User: The target is a bacterial DUF4364 family protein: MIIPNKVVSYKESIIFKMLKIISLKSERRISINDLYKKVSKFYDSIDEFIYSLDTLYLLNCIDVDFDKGEVIYANRD

The starting binder is a nanobody: QLQLVESGGGLVQAGGSMRLSCAASRNLNPYYVGWHRQAPGKQRELVAKIYFEITEYADSVKGRFTISRDNTKNTVYLQMNSLKVEDTAVYYCAATHIVTGETYWGQGTQVTVSS

Predicted structure:
């Protein structure tokens, strides 16, 4: 059985939280640790943060340098 | 495809310390890693998780357990201090790929805390 209201609310919350990550695009590159420090107050858990990064990566809004542990913002727009 | 091997478990007296290791068959950078435990007659529970340097802990272990990783060895550690009899369980590590969502589990290592 699916609980649609909980799932819908989570996705809506994730979009808002994804915008918080995008709001730091002027950094051009930021470490994952530093990014989390700046946005953690908007997140309920590390899982939401990871999901937000994953979604932004799949949408080509960010890239992730796994070797350096850094987020790279797309420089278009 | 990702293999995880836990080690470091055994018998320890209450108040003692122990370090568990979770050795991965490949680099863990694309994964977040968690330690879980299952006590006799209980459900498996998350103990700690790590993503790069970002960590979270179950309330029952905060201040006593520390999760860390060494990327040069593809290994995640769980340092357990001030052990209690209630910490007795089989401990499992799990790694979840942050893009695909695939989760891989180790076979577990027994930790027994005696009074």
């Amino acid at each position: 059985m699916i609980i649609p209201n909980k799932v819908v609310s989570y996705k809506e919350s994730i979009i808002f939280k994804m915008l918080k990550i995008i709001s730091l695009k002027s950094e051009r590159r930021i470490s994952i640790n530093d990014l989390y420090k700046k946005v953690s107050k908007f997140y309920d858990s590390i899982d939401e943060f990871i999901y937000s990064l994953d979604t932004l990566y799949l949408l080509n809004c960010i890239d992730v340098d796994f070797d350096k542990g850094e987020v790279i913002y797309a420089n278009r727009d | 495809q990702l293999q995880l091997v836990e080690s470091g478990g055994g018998l320890v007296q209450a108040g003692g310390s122990m370090r568990l290791s979770c050795a991965a068959s490949r680099n863990l950078n694309p994964y977040y890693v968690g330690w879980h435990r299952q006590a006799p007659g209980k459900q498996r529970e998350l103990v700690a998780k790590i993503y790069f340097e970002i960590t979270e802990y179950a309330d029952s272990v905060k201040g006593r357990f520390t999760i860390s990783r060494d990327n040069t060895k593809n290994t995640v550690y769980l340092q357990m201090n001030s052990l209690k009899v209630e910490d007795t369980a089989v401990y499992y590590c799990a790694a979840t790929h942050i893009v695909t969502g695939e989760t891989y589990w180790g076979q577990g290592t027994q930790v027994t805390v005696s009074s």

Where do they meet?

Reply: Mainly on target helices bearing I32, N33, Y36, I46, D47, F49, I50 and Y57, and on a loop bearing F66. Numbering is sequential along each chain, not by antibody convention. All structures and binding effects here are computed, and none has been tested experimentally.

User: The first round is K49G, in CDR2. K49 lies against target I46 and forms a salt bridge with D47. Should this replacement go forward?

Reply: No; it is predicted to undermine binding. No reliable pose emerges, perhaps because glycine can supply neither the packing nor the charge.

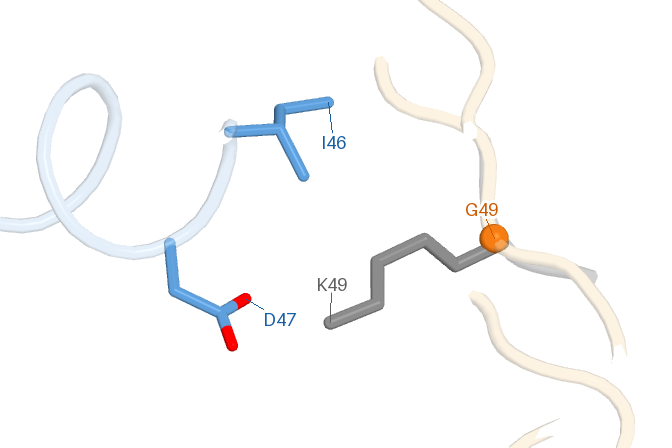
K49G beside target I46 and D47, with the old side chain gray, the new orange and target residues blue. Only one of the repeated predictions is pictured each time, with dashes for its possible hydrogen bonds; the description keeps to bonds found in a majority of the models.

User: In CDR3, V99 touches target Y57. Would you keep V99R or drop it?

Reply: Keep it; predicted binding improves greatly, making this the baseline for further replacements. Arginine touches target F66 as well as Y57. Its reach probably helps, and its charge may suit nearby target D54.

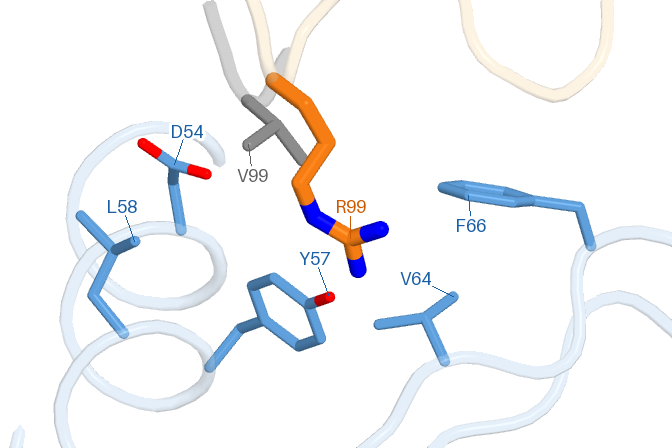
V99R with target D54, Y57 and F66.

User: In CDR1, P30 rests on target F66. How does P30W compare with the baseline?

Reply: It is expected to bind worse. Tryptophan adds target Y57, and binder R99 reaches target L58. However, binder N29 loses its hydrogen bond to the F66 backbone, while binder Y51 and E56 leave target I32 and S45, respectively. The bulky ring may shift the whole nanobody.

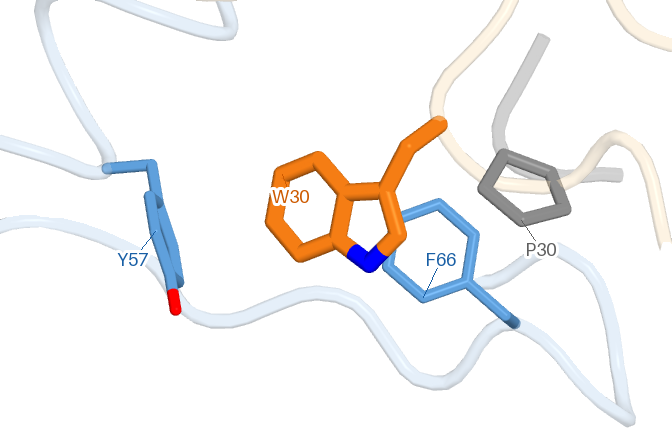
P30W with target Y57 and F66.

User: Binder R99 lies against target Y57 and F66. Should R99E go into affinity maturation?

Reply: No; modelled binding weakens. Glutamate only grazes target D54, Y57 and F66, suggesting lost packing and possibly repulsion from D54.

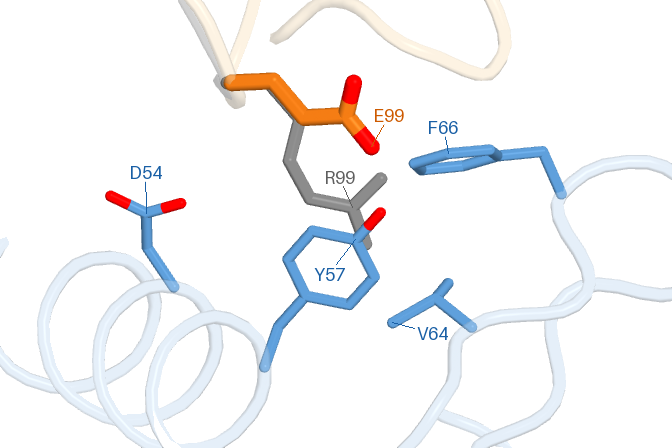
R99E with target D54, Y57 and F66.

User: Back to binder P30, on target F66. Keep or drop P30V?

Reply: Either way; predicted binding hardly shifts, so proline stays. Valine still touches F66, though binder R99 no longer does. A compact side chain seems easier to accommodate here than tryptophan.

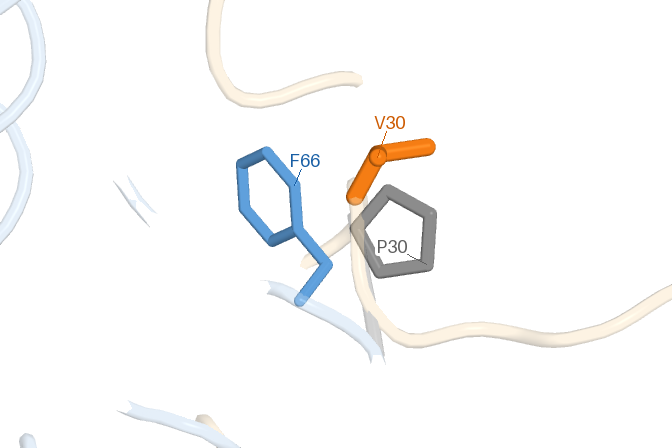
P30V with target F66.

User: In CDR2, E56 touches target S45 and I46 and hydrogen-bonds to the I46 backbone. How does E56L compare?

Reply: It is predicted to bind worse than the baseline. Leucine retains only the I46 packing, and a hydrophobic group may be a poor neighbor for that polar backbone.

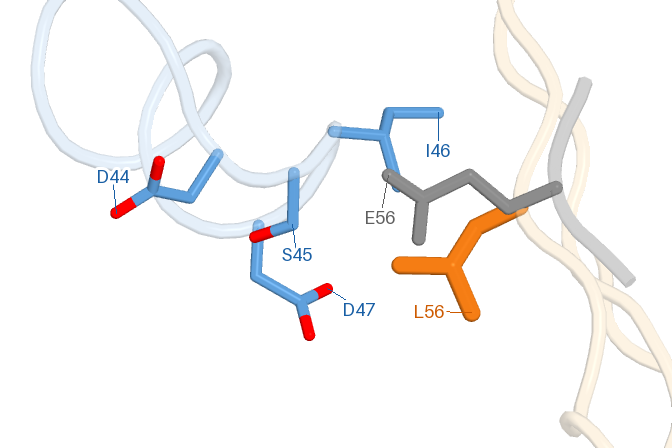
E56L with target S45, I46 and D47.

User: Should E56D, replacing that same glutamate beside target S45 and I46, go forward?

Reply: It's optional; computed binding seems unaffected, and E56 stays. Aspartate also retains only the I46 packing, so its advantage over leucine probably lies in charge or polarity, with the hydrogen bond dispensable.

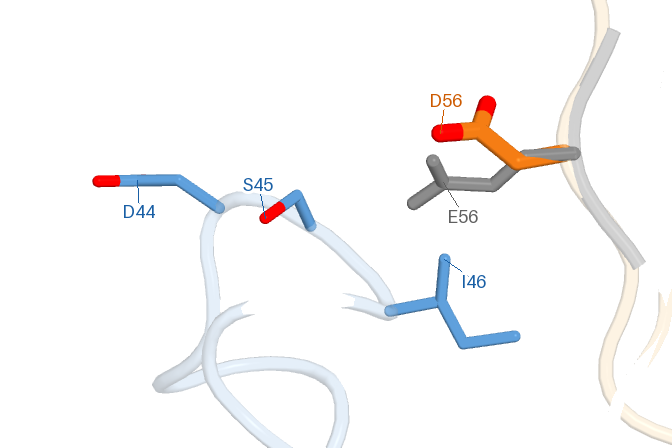
E56D with target D44, S45 and I46.

User: In CDR2, Y51 sits among target I32, I46 and I50. Would you keep Y51N?

Reply: Drop it; predicted binding suffers badly, and the nanobody cannot be placed with confidence. Small, polar asparagine is probably a poor cover for these isoleucines.

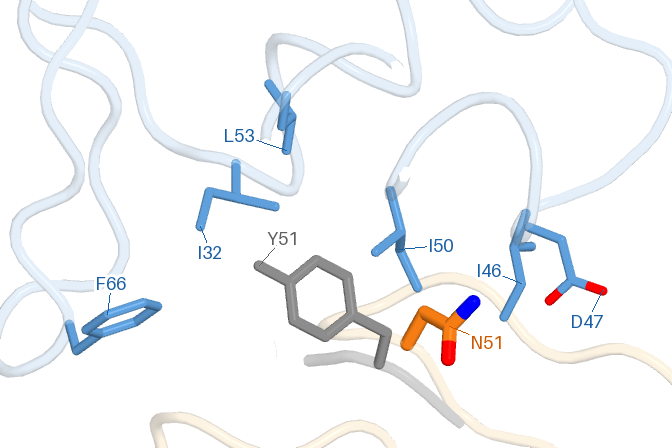
Y51N overlaid on the baseline's pose, with target I32, I46 and I50.

User: Binder K49 touches target I46 and pairs with D47. How does the binder fare following K49R?

Reply: It is expected to bind worse than the baseline. Arginine preserves both the packing and the salt bridge, so the contacts don't explain the decline.

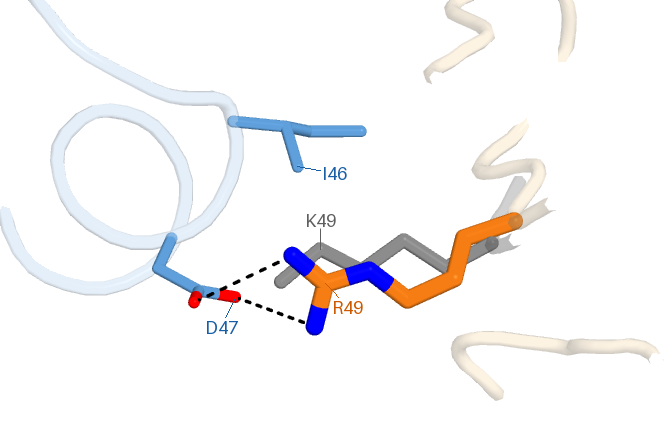
K49R with target I46 and D47.

User: In CDR2, E53 rests against target N33, hydrogen-bonding through both backbone and side chain. Should E53R go forward?

Reply: No; it is predicted to weaken binding. The packing and backbone bond survive, but the side-chain bond disappears, which may account for the loss.

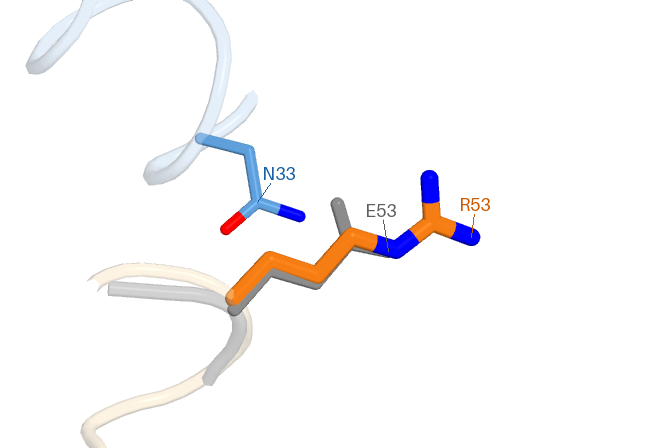
E53R with target N33.

User: In CDR1, Y32 touches target I50. Keep or drop Y32F?

Reply: Either way; modelled binding is about the same, and the baseline stands. Phenylalanine still meets I50, suggesting the hydroxyl contributes little.

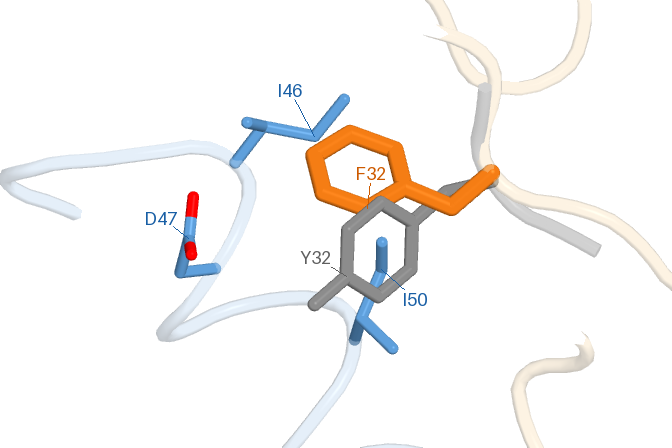
Y32F with target I46, D47 and I50.

User: This round is F52R+R99Y. In CDR2, F52 touches target I32 and G69, while binder R99 touches target Y57 and F66. How does the pair compare?

Reply: Predicted binding is far worse, with no dependable pose. Putting a charge against hydrophobic I32 could hurt, as could losing the CDR3 arginine, but the effects can't be separated.

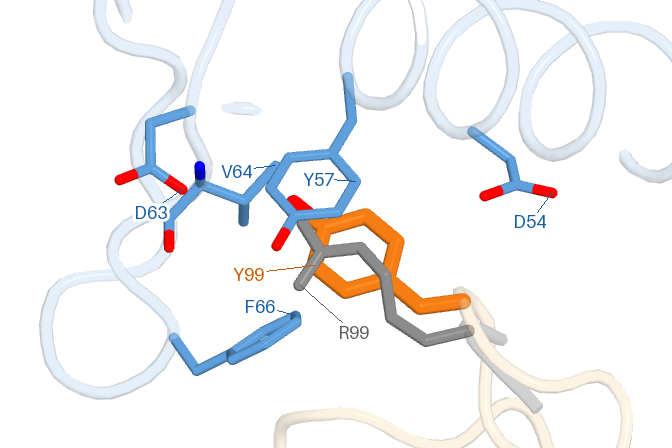
R99Y with target D54, Y57 and F66.

User: In CDR2, I54 nestles against target Y36, I46 and F49. Should I54M go forward?

Reply: It's optional; computed binding barely changes, so isoleucine stays. Methionine meets the same residues, although binder K49 loses contact with target I46, and binder Y51 with target I32. Either hydrophobic side chain seems to fit.

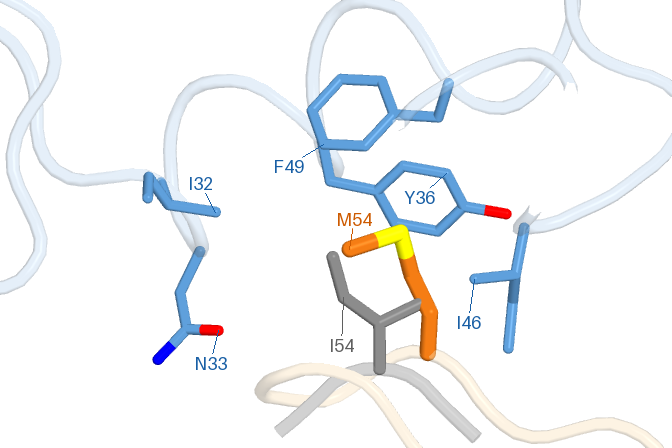
I54M with target Y36, I46 and F49.

User: Back to binder Y51, among target I32, I46 and I50. Would you keep Y51H?

Reply: Drop it; predicted binding falls sharply, and no convincing pose appears. A ring alone seems insufficient, as histidine is smaller and more polar than tyrosine.

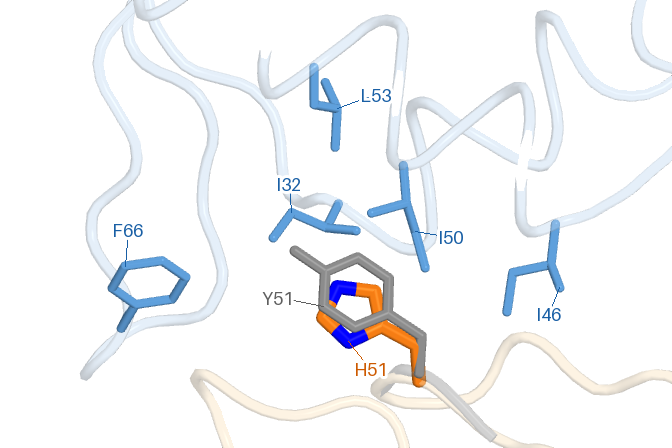
Y51H with target I32, I46 and I50.

User: Binder Y32 rests on target I50. How does Y32L compare with the baseline?

Reply: It is predicted to bind far better and becomes the baseline. Leucine still touches I50, while binder E56 now sits near the like-charged target D47. Those contacts don't explain the gain, though a smaller aliphatic side chain may fit more comfortably than a ring.

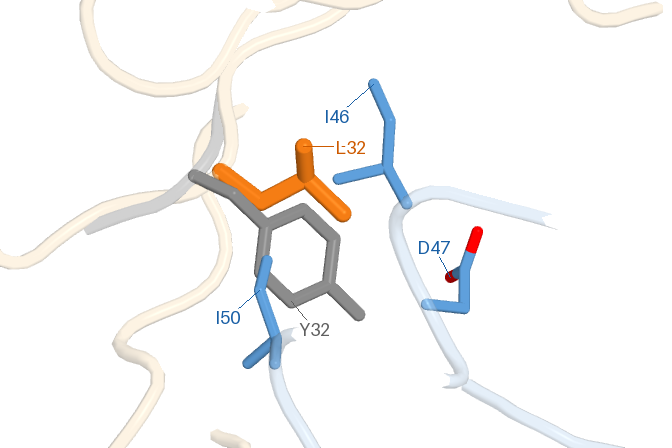
Y32L with target I46, D47 and I50.

User: In CDR2, T55 has no consistent contact with the target. Should T55R go forward?

Reply: It's optional; modelled binding seems unaffected, and threonine stays. Arginine just brushes target I46, and binder E53 loses its side-chain hydrogen bond to target N33. Position 55 appears peripheral, and that bond alone may not explain the E53R result.

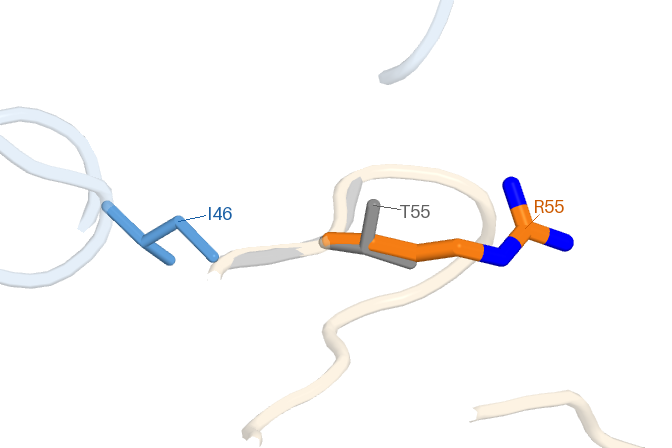
T55R with target I46.

User: Binder Y51 touches target I32, I46 and I50, and binder E53 hydrogen-bonds to target N33. Keep or drop Y51F+E53D?

Reply: Keep it; predicted binding improves, and both replacements enter the baseline. Their contacts are unchanged. Phenylalanine may suit the isoleucines better, or shorter aspartate may hold N33 with less flexibility, but neither can be credited alone.

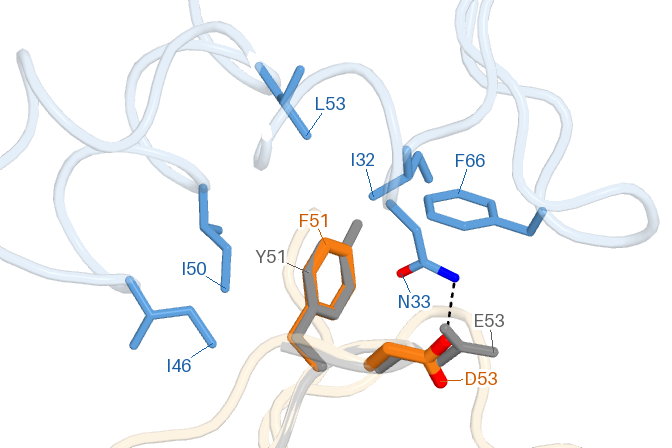
Y51F+E53D with target I32, N33, I46 and I50.

User: Binder L32 now touches target I46 and I50, and binder F51 touches both plus target I32. How does L32H+F51L compare?

Reply: It is expected to bind far worse than the baseline. Histidine keeps only I50, and leucine loses I32. Binder F52 and I98 also lose target F66 and I50, respectively, while binder E56 moves away from target D47. Together the replacements appear to loosen the hydrophobic center.

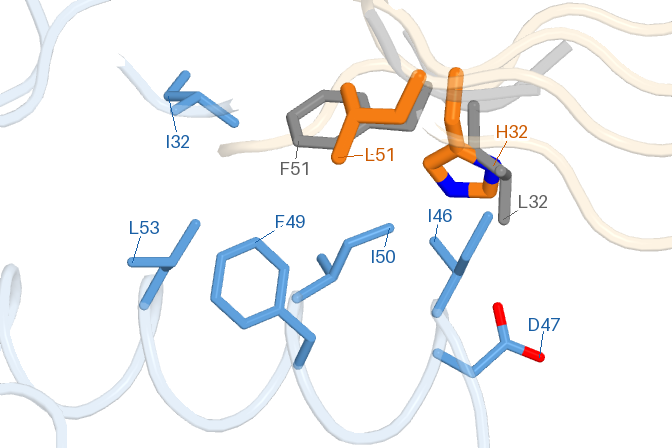
L32H+F51L with target I32, I46 and I50.

User: Which design comes out best overall?

Reply: The one carrying Y32L+Y51F+E53D+V99R, which has a confidently modelled interface and is predicted to bind far better than the start: QLQLVESGGGLVQAGGSMRLSCAASRNLNPYLVGWHRQAPGKQRELVAKIFFDITEYADSVKGRFTISRDNTKNTVYLQMNSLKVEDTAVYYCAATHIRTGETYWGQGTQVTVSS

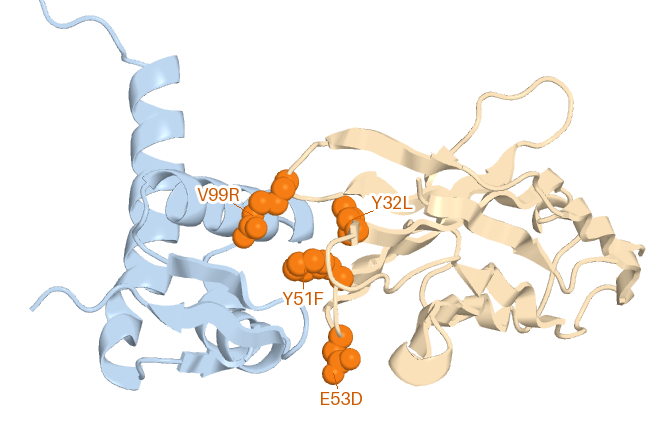
The whole final complex, with the target pale blue, the binder pale orange and side chains that differ from the start as orange spheres.

User: What does this target want from a binder?

Reply: The predictions favor well-fitted hydrophobic cover for target I32, I46 and I50, with a large, mostly nonpolar ring at binder position 51 and leucine at 32. Isoleucine or methionine at 54 suits target Y36 and F49. Binder N29, F52, I98 and a compact residue at 30 surround target F66.

Around that center, they favor lysine at binder position 49 for target D47, arginine at 99 for target Y57 and F66, an acid at 53 for target N33, and another at 56 beside target I46.

They disfavor asparagine or histidine at binder position 51, tryptophan at 30, leucine at 56, charge reversal at 53 or 99, and glycine or even arginine at 49.